# Substitutions in a minibinder against tubulin-specific chaperone A

The target is tubulin-specific chaperone A from Portuninae.

Target sequence: MSVWFVLLVEKILSSEASCTFPQLQPAKNMSETRLKQLRIKTGVLKRCCKELISYQKEAEQIQEKIKKMQDEGQEVYYIKKQDLLLQETQNVIPDCQKRFNSAFQDLKTLVDEDKSLEESEEYQAASASLQDTSSHVTA

Starting binder sequence: SPEERARRLYRAAFIRFARAAERILERVSDPDERERLLFRAARQARQELREESGGDEAAIRRFMDLVDQFFYLIEQ

Structure prediction before any mutation:
């Protein structure tokens, strides 16, 4: 790995050694720590949602392509290759859905537990993200 | 100890992910394709960790925390 990337990895792994940062820190940096948590968890939620929507859309597009290939009378070999790609895409969706649901709950818990930050841009962005993505949550 | 073994496994999985991520960022310039390939690399490393750890959910959660930090930092 390049020197830049090694430094990035070491920074991340060093912060893991204090994986209880918020709980072990004295209270003096608690609001900054909570704001950082909001930023990180909002990013996680948005990425999980984007990934979920992308796989769902890809599966729909492959299904439409298969139907078009069948109507055009293309050979079964080529249609089967598309069907295998569809199966791969569909197999990823349940895991992606589970990770999205977890990310939603994690952020919702933070927002619900700490209303003291309601005026912050981070809290408002987190709340907006929960609202914007809530329709994708499943049981 | 079991805790030390679990730490070695999820840290090793993160390093494997990071090596794949470096190659993706070097070879792929399109931001949307980078993101899609990074998600795939993280999913692969997580699955390998699940197999290596015998389904240790705590280790998997720790690995994903590292991946989440990675994404946070590269997006800054």

All structures and outcomes here are computed predictions, not measurements.

1. The first mutant is E22->W. In helix 1 of the binder, E22 lies against target M1 and F5 and hydrogen-bonds to target S2. The calculation shows no clear preference, so the starting sequence remains the working design. Tryptophan touches the same residues without the hydrogen bonds, and its broad surface may make up for their loss.

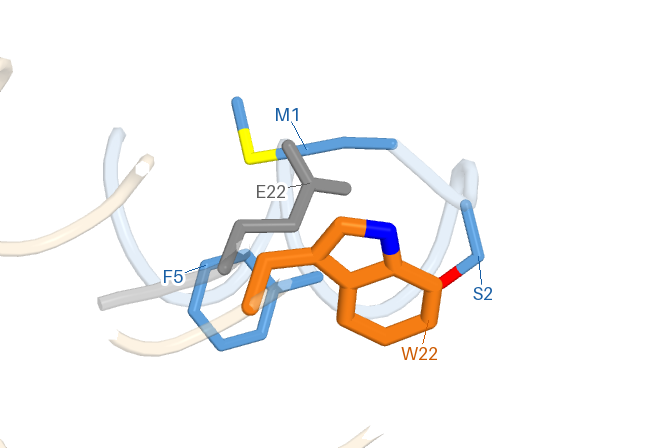
E22->W beside target M1, S2 and F5, with the old side chain in gray, the new one in orange and target residues in blue. Dashes in these pictures mark polar contacts in a single prediction; the text counts only contacts that most of the models share.

2. In F14->V/I15->L/R61->Y, binder F14 starts against target V9, I12 and L13, and its helix 1 neighbor I15 against target L13. Binder R61, in helix 3, has no lasting contact. The mutant is strongly disfavored by the calculation. It cannot be placed reliably on the target, so its contacts are unknown. Removing a large ring from a hydrophobic patch is a plausible cause, but the substitutions are not tested separately.

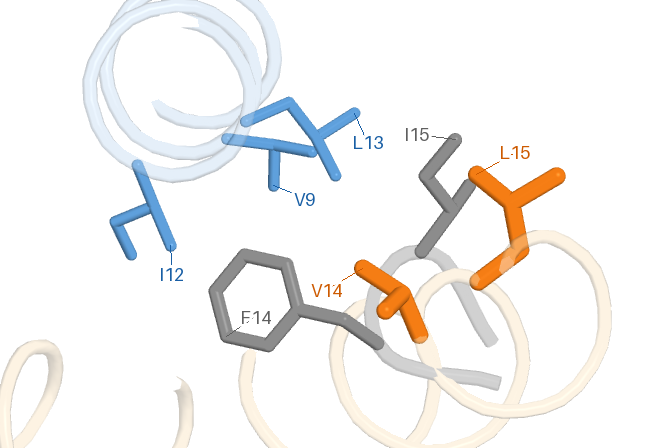
F14->V and I15->L with target V9, I12 and L13.

3. Next comes R19->H/R62->M/E75->P. Binder R19, in helix 1, touches target M1. In helix 3, R62 has no consistent partner and E75 forms a salt bridge with target R47. This mutant is inferior by the score and is dropped. Histidine keeps the M1 contact, methionine grazes target E16 and T20, and proline loses the bridge. That loss, or proline's tendency to disrupt helices, may be responsible.

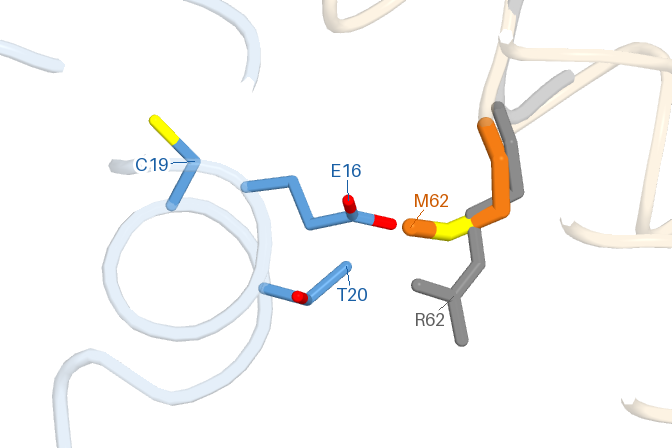
R62->M with target E16, C19 and T20.

4. D68->W replaces a binder helix 3 aspartate that rests against target V44. The calculation strongly disfavors it, and the working design is unchanged. No dependable binding arrangement emerges, so we can only infer that the bulky ring does not fit where the short acid does.

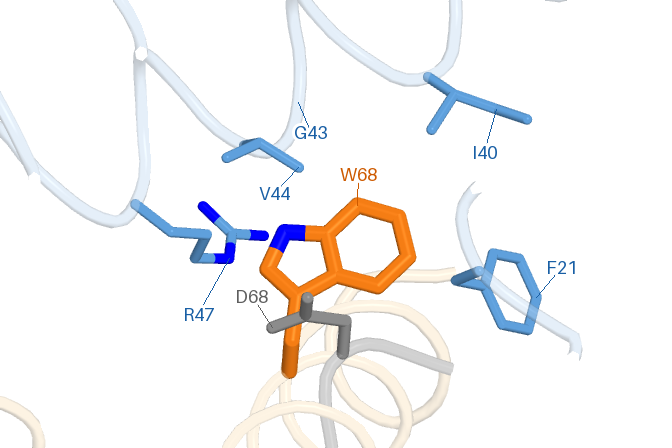
D68->W with target F21, I40, G43, V44 and R47.

5. R40->K/M64->D/L73->E alters binder R40 in helix 2 and M64 in helix 3, neither in regular contact, along with helix 3 residue L73, which meets target L8 and I12. The mutant is favored by the calculation and becomes the working design. Binder E73 keeps those neighbors and adds a salt bridge to target K11, while K40 and D64 only brush target Y55 and R99, respectively. Binder R46 loses its bridge to target D95, and binder Q69 its hydrogen bond to target S15. A new charge pair at the edge of the hydrophobic patch is the likeliest benefit, though it is not isolated.

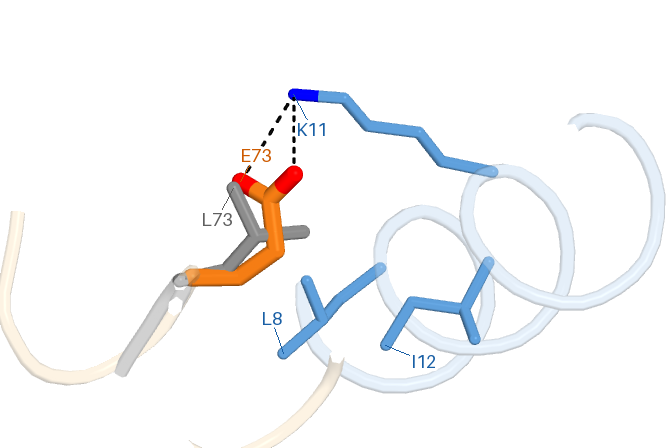
L73->E with target L8, K11 and I12.

6. In Q44->R/Y72->D, binder Q44 in helix 2 has no stable partner, and Y72 in helix 3 leans on target I40. The pair is superior by the score, and both substitutions are carried forward. The new arginine also lacks a partner, whereas the aspartate keeps the I40 contact and forms a salt bridge with target R39. Binder R43 meanwhile trades a hydrogen bond to target Y55 for bridges to target E51 and D95, though it also nears the like-charged R99. Better charge matching overall probably helps.

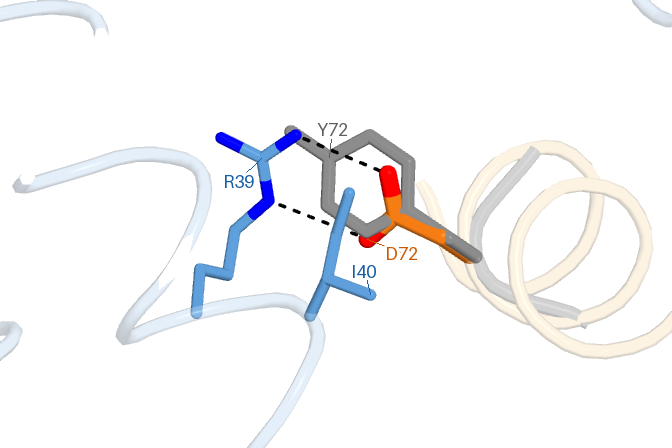
Y72->D with target R39 and I40.

7. F39->L changes a binder helix 2 residue whose ring lies along target R47, K50 and E51. The calculation favors the substitution, and it joins the working design. Leucine still touches target R47 and E51, while binder E35 gains contact with target R47 and binder Q76 with target R39. A smaller hydrophobic side chain may let the binder settle better against this charged surface.

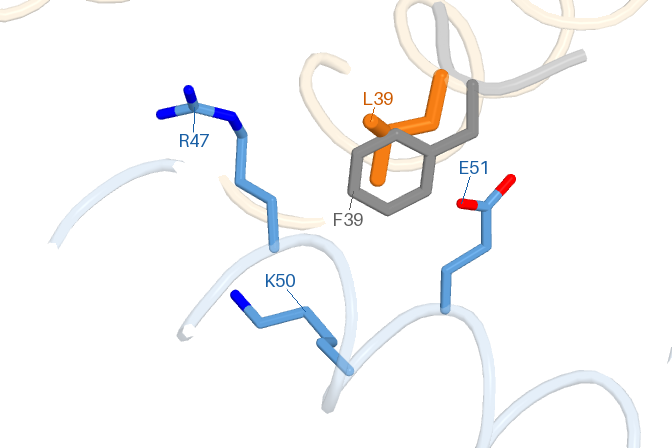
F39->L with target R47, K50 and E51.

8. D72->Y restores the binder's original tyrosine in place of the aspartate that pairs with target R39 and touches I40. The mutant is inferior by the score, so aspartate stays. Tyrosine contacts target K36, R39 and I40 but cannot form a salt bridge, and binder Q76 loses touch with R39. This single substitution suggests that a short acid is worth more here than a broad ring.

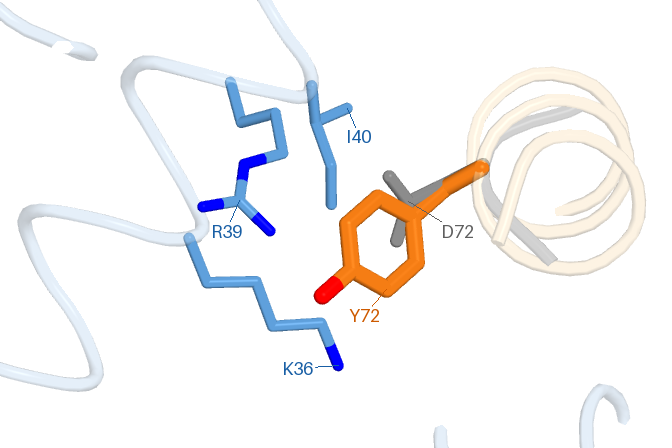
D72->Y with target K36, R39 and I40.

9. F70->L concerns the binder helix 3 ring that sits against target F5, L8 and I12. The result is about level by the score, and phenylalanine is retained. Leucine reaches the same residues, although binder E73 loses some packing against target K11 and I12. The site appears to accept either an aromatic or an aliphatic hydrophobic group.

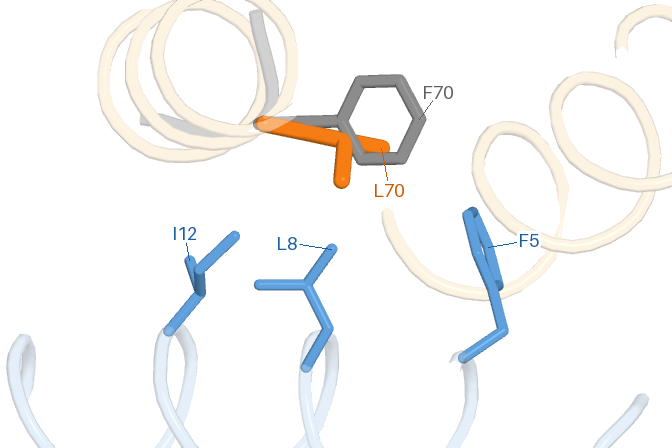
F70->L with target F5, L8 and I12.

10. E35->F/K40->G/D72->A spans binder helices 2 and 3. Beforehand, E35 bridges to target K50 and touches R47, K40 skims target Y55, and D72 engages target R39 and I40. The calculation disfavors this mutant by a wide margin. Phenylalanine touches K50 without pairing charges, glycine stays marginally near Y55, and alanine only brushes R47. Binder R43 also loses its salt bridges. Lost charge pairing is a likely cause, and glycine may also destabilize helix 2.

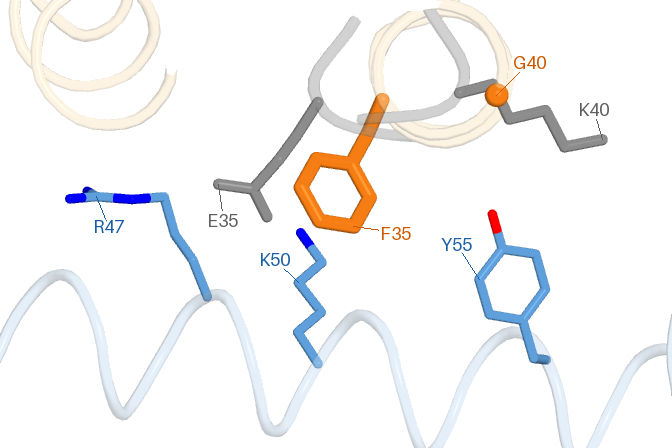
E35->F and K40->G with target R47, K50 and Y55.

11. D72->E adds one methylene to the binder acid that bridges to target R39 and touches I40. The mutant is far inferior by the score and is set aside. Glutamate keeps both interactions, and the only contact lost is between binder Q76 and target R39. The contacts do not explain so large an effect, but side-chain length seems to matter as well as charge.

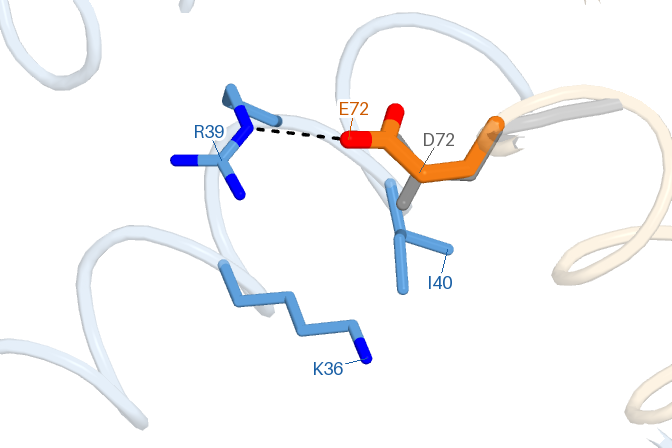
D72->E with target K36, R39 and I40.

12. In R43->I/L66->V, binder R43 of helix 2 begins bridged to target E51 and D95, touching V92 and close to R99. Binder L66 of helix 3 meets target I12 and L13. The pair is strongly disfavored by the calculation. Isoleucine touches target E51 and Y55 with no bridges, and valine contacts target I12 and E16 but not L13. Binder R11 also loses its bridge to E16. Removing the arginine probably hurts, though valine may share the blame.

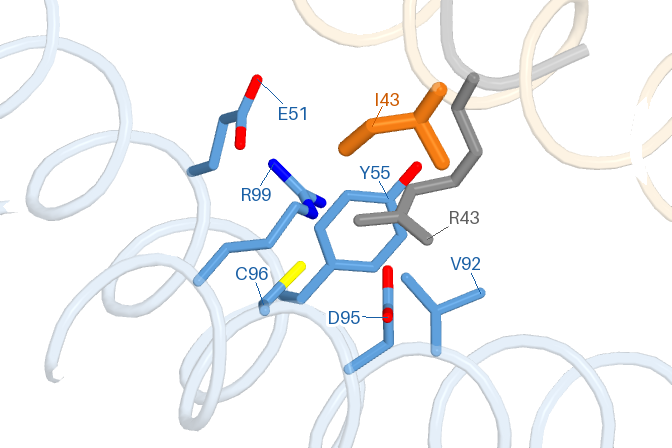
R43->I with target E51, Y55, V92, D95, C96 and R99.

13. I15->V/Q47->E/F70->L changes each binder helix. I15 touches target L13, Q47 has no persistent contact, and F70 covers target F5, L8 and I12. The calculation finds little difference, and the working design stands. Valine lightly touches target V9 and L13, glutamate finds no partner, and leucine keeps the ring's neighbors. Modest trimming at binder positions 15 and 70 seems tolerable, which casts more suspicion on F14->V in mutant 2.

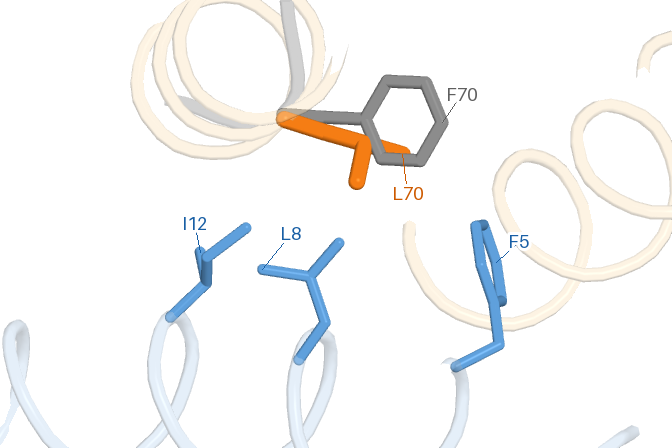
F70->L with target F5, L8 and I12.

14. I15->T/R43->K replaces the binder isoleucine beside target L13 and the arginine that engages target E51, D95 and V92. By the score, the mutant is far inferior. Threonine makes only glancing contact with L13. Lysine keeps the E51 bridge and stays near target R99, but loses D95 and V92, and binder L39 loses its contacts too. Arginine's longer, forked side chain may span the acids in a way lysine cannot, although a polar threonine beside the hydrophobic patch could also be costly.

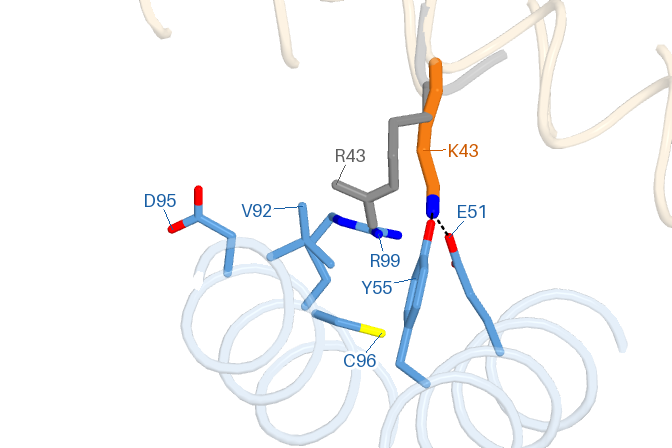
R43->K with target E51, Y55, V92, D95, C96 and R99.

15. L39->F/D64->M/D72->Y returns these binder positions to their starting residues. L39 touches target R47 and E51, D64 grazes target R99, and D72 engages target R39 and I40. The calculation strongly disfavors the combination. Phenylalanine keeps leucine's partners, methionine has none, and tyrosine meets target K36 and I40 with no bridge to R39. This agrees with mutants 7 and 8, which support leucine and aspartate individually, while the role of position 64 stays unresolved.

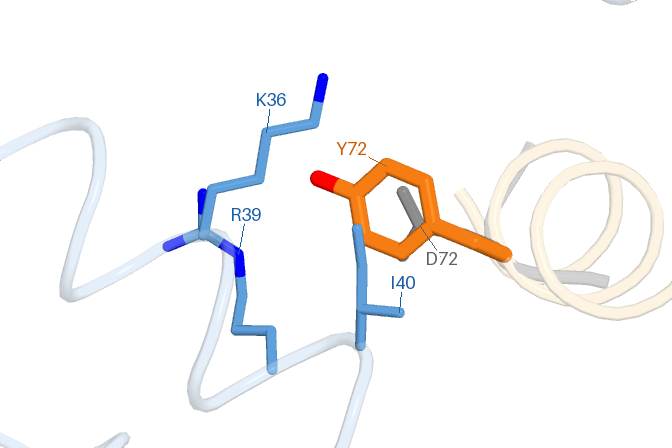
D72->Y with target K36, R39 and I40.

16. A12->G/R19->E alters binder helix 1, where A12 has no regular partner and R19 touches target M1. The mutant is roughly tied by the score and is not adopted. Glycine gains no contact and glutamate still touches M1, suggesting that charge matters little at binder position 19.

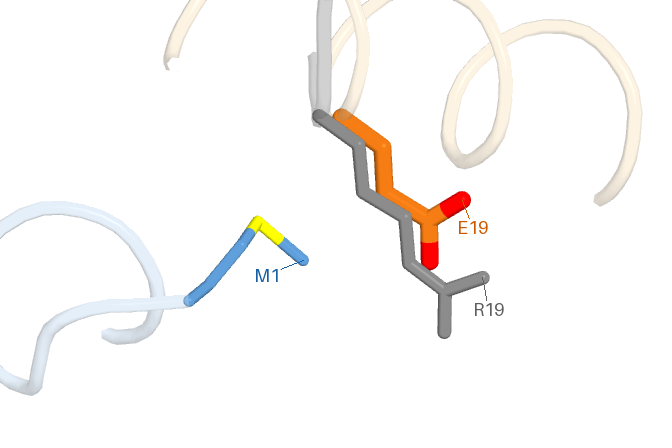
R19->E with target M1.

The best design overall is mutant 7, which carries F39->L/R40->K/Q44->R/M64->D/Y72->D/L73->E. It is far superior to the start by the score, and its interface is predicted with confidence.

Final binder sequence: SPEERARRLYRAAFIRFARAAERILERVSDPDERERLLLKAARRARQELREESGGDEAAIRRFDDLVDQFFDEIEQ

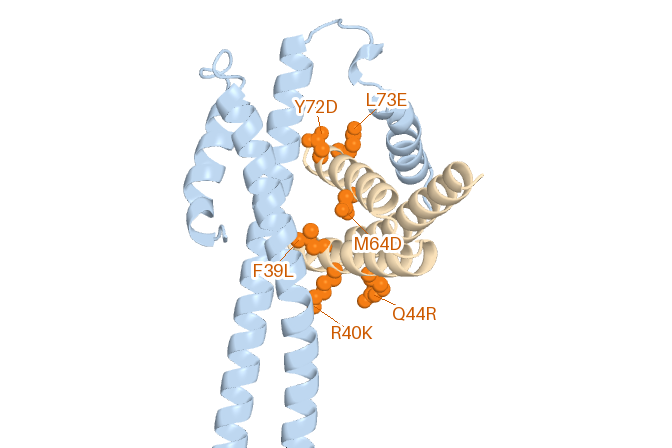
The final complex, with the target in pale blue, the binder in pale orange and side chains that differ from the start as orange spheres.

The predictions favor a binder that covers the target's hydrophobic patch of F5, L8, V9, I12 and L13. Binder F14, I15, L66 and F70 provide that cover. Position 70 accepts leucine and position 15 appears to accept valine, whereas shrinking F14 or L66 occurs only in strongly disfavored combinations. At the rim, binder R7, Y10 and R11 engage target E16, though they are never varied, and binder E73 pairs with target K11.

Across the target's charged surface, the predictions favor opposite charges with suitable reach. The clearest case is aspartate at binder position 72, facing target R39, where tyrosine and glutamate both fare worse. Combined substitutions also point to arginine at 43 for target E51 and D95, and to glutamates at 35 and 75 for target K50 and R47. Leucine is preferred to phenylalanine at binder position 39. The calculations argue against tryptophan at 68, against removing these salt bridges and, less certainly, against proline at 75 or glycine at 40.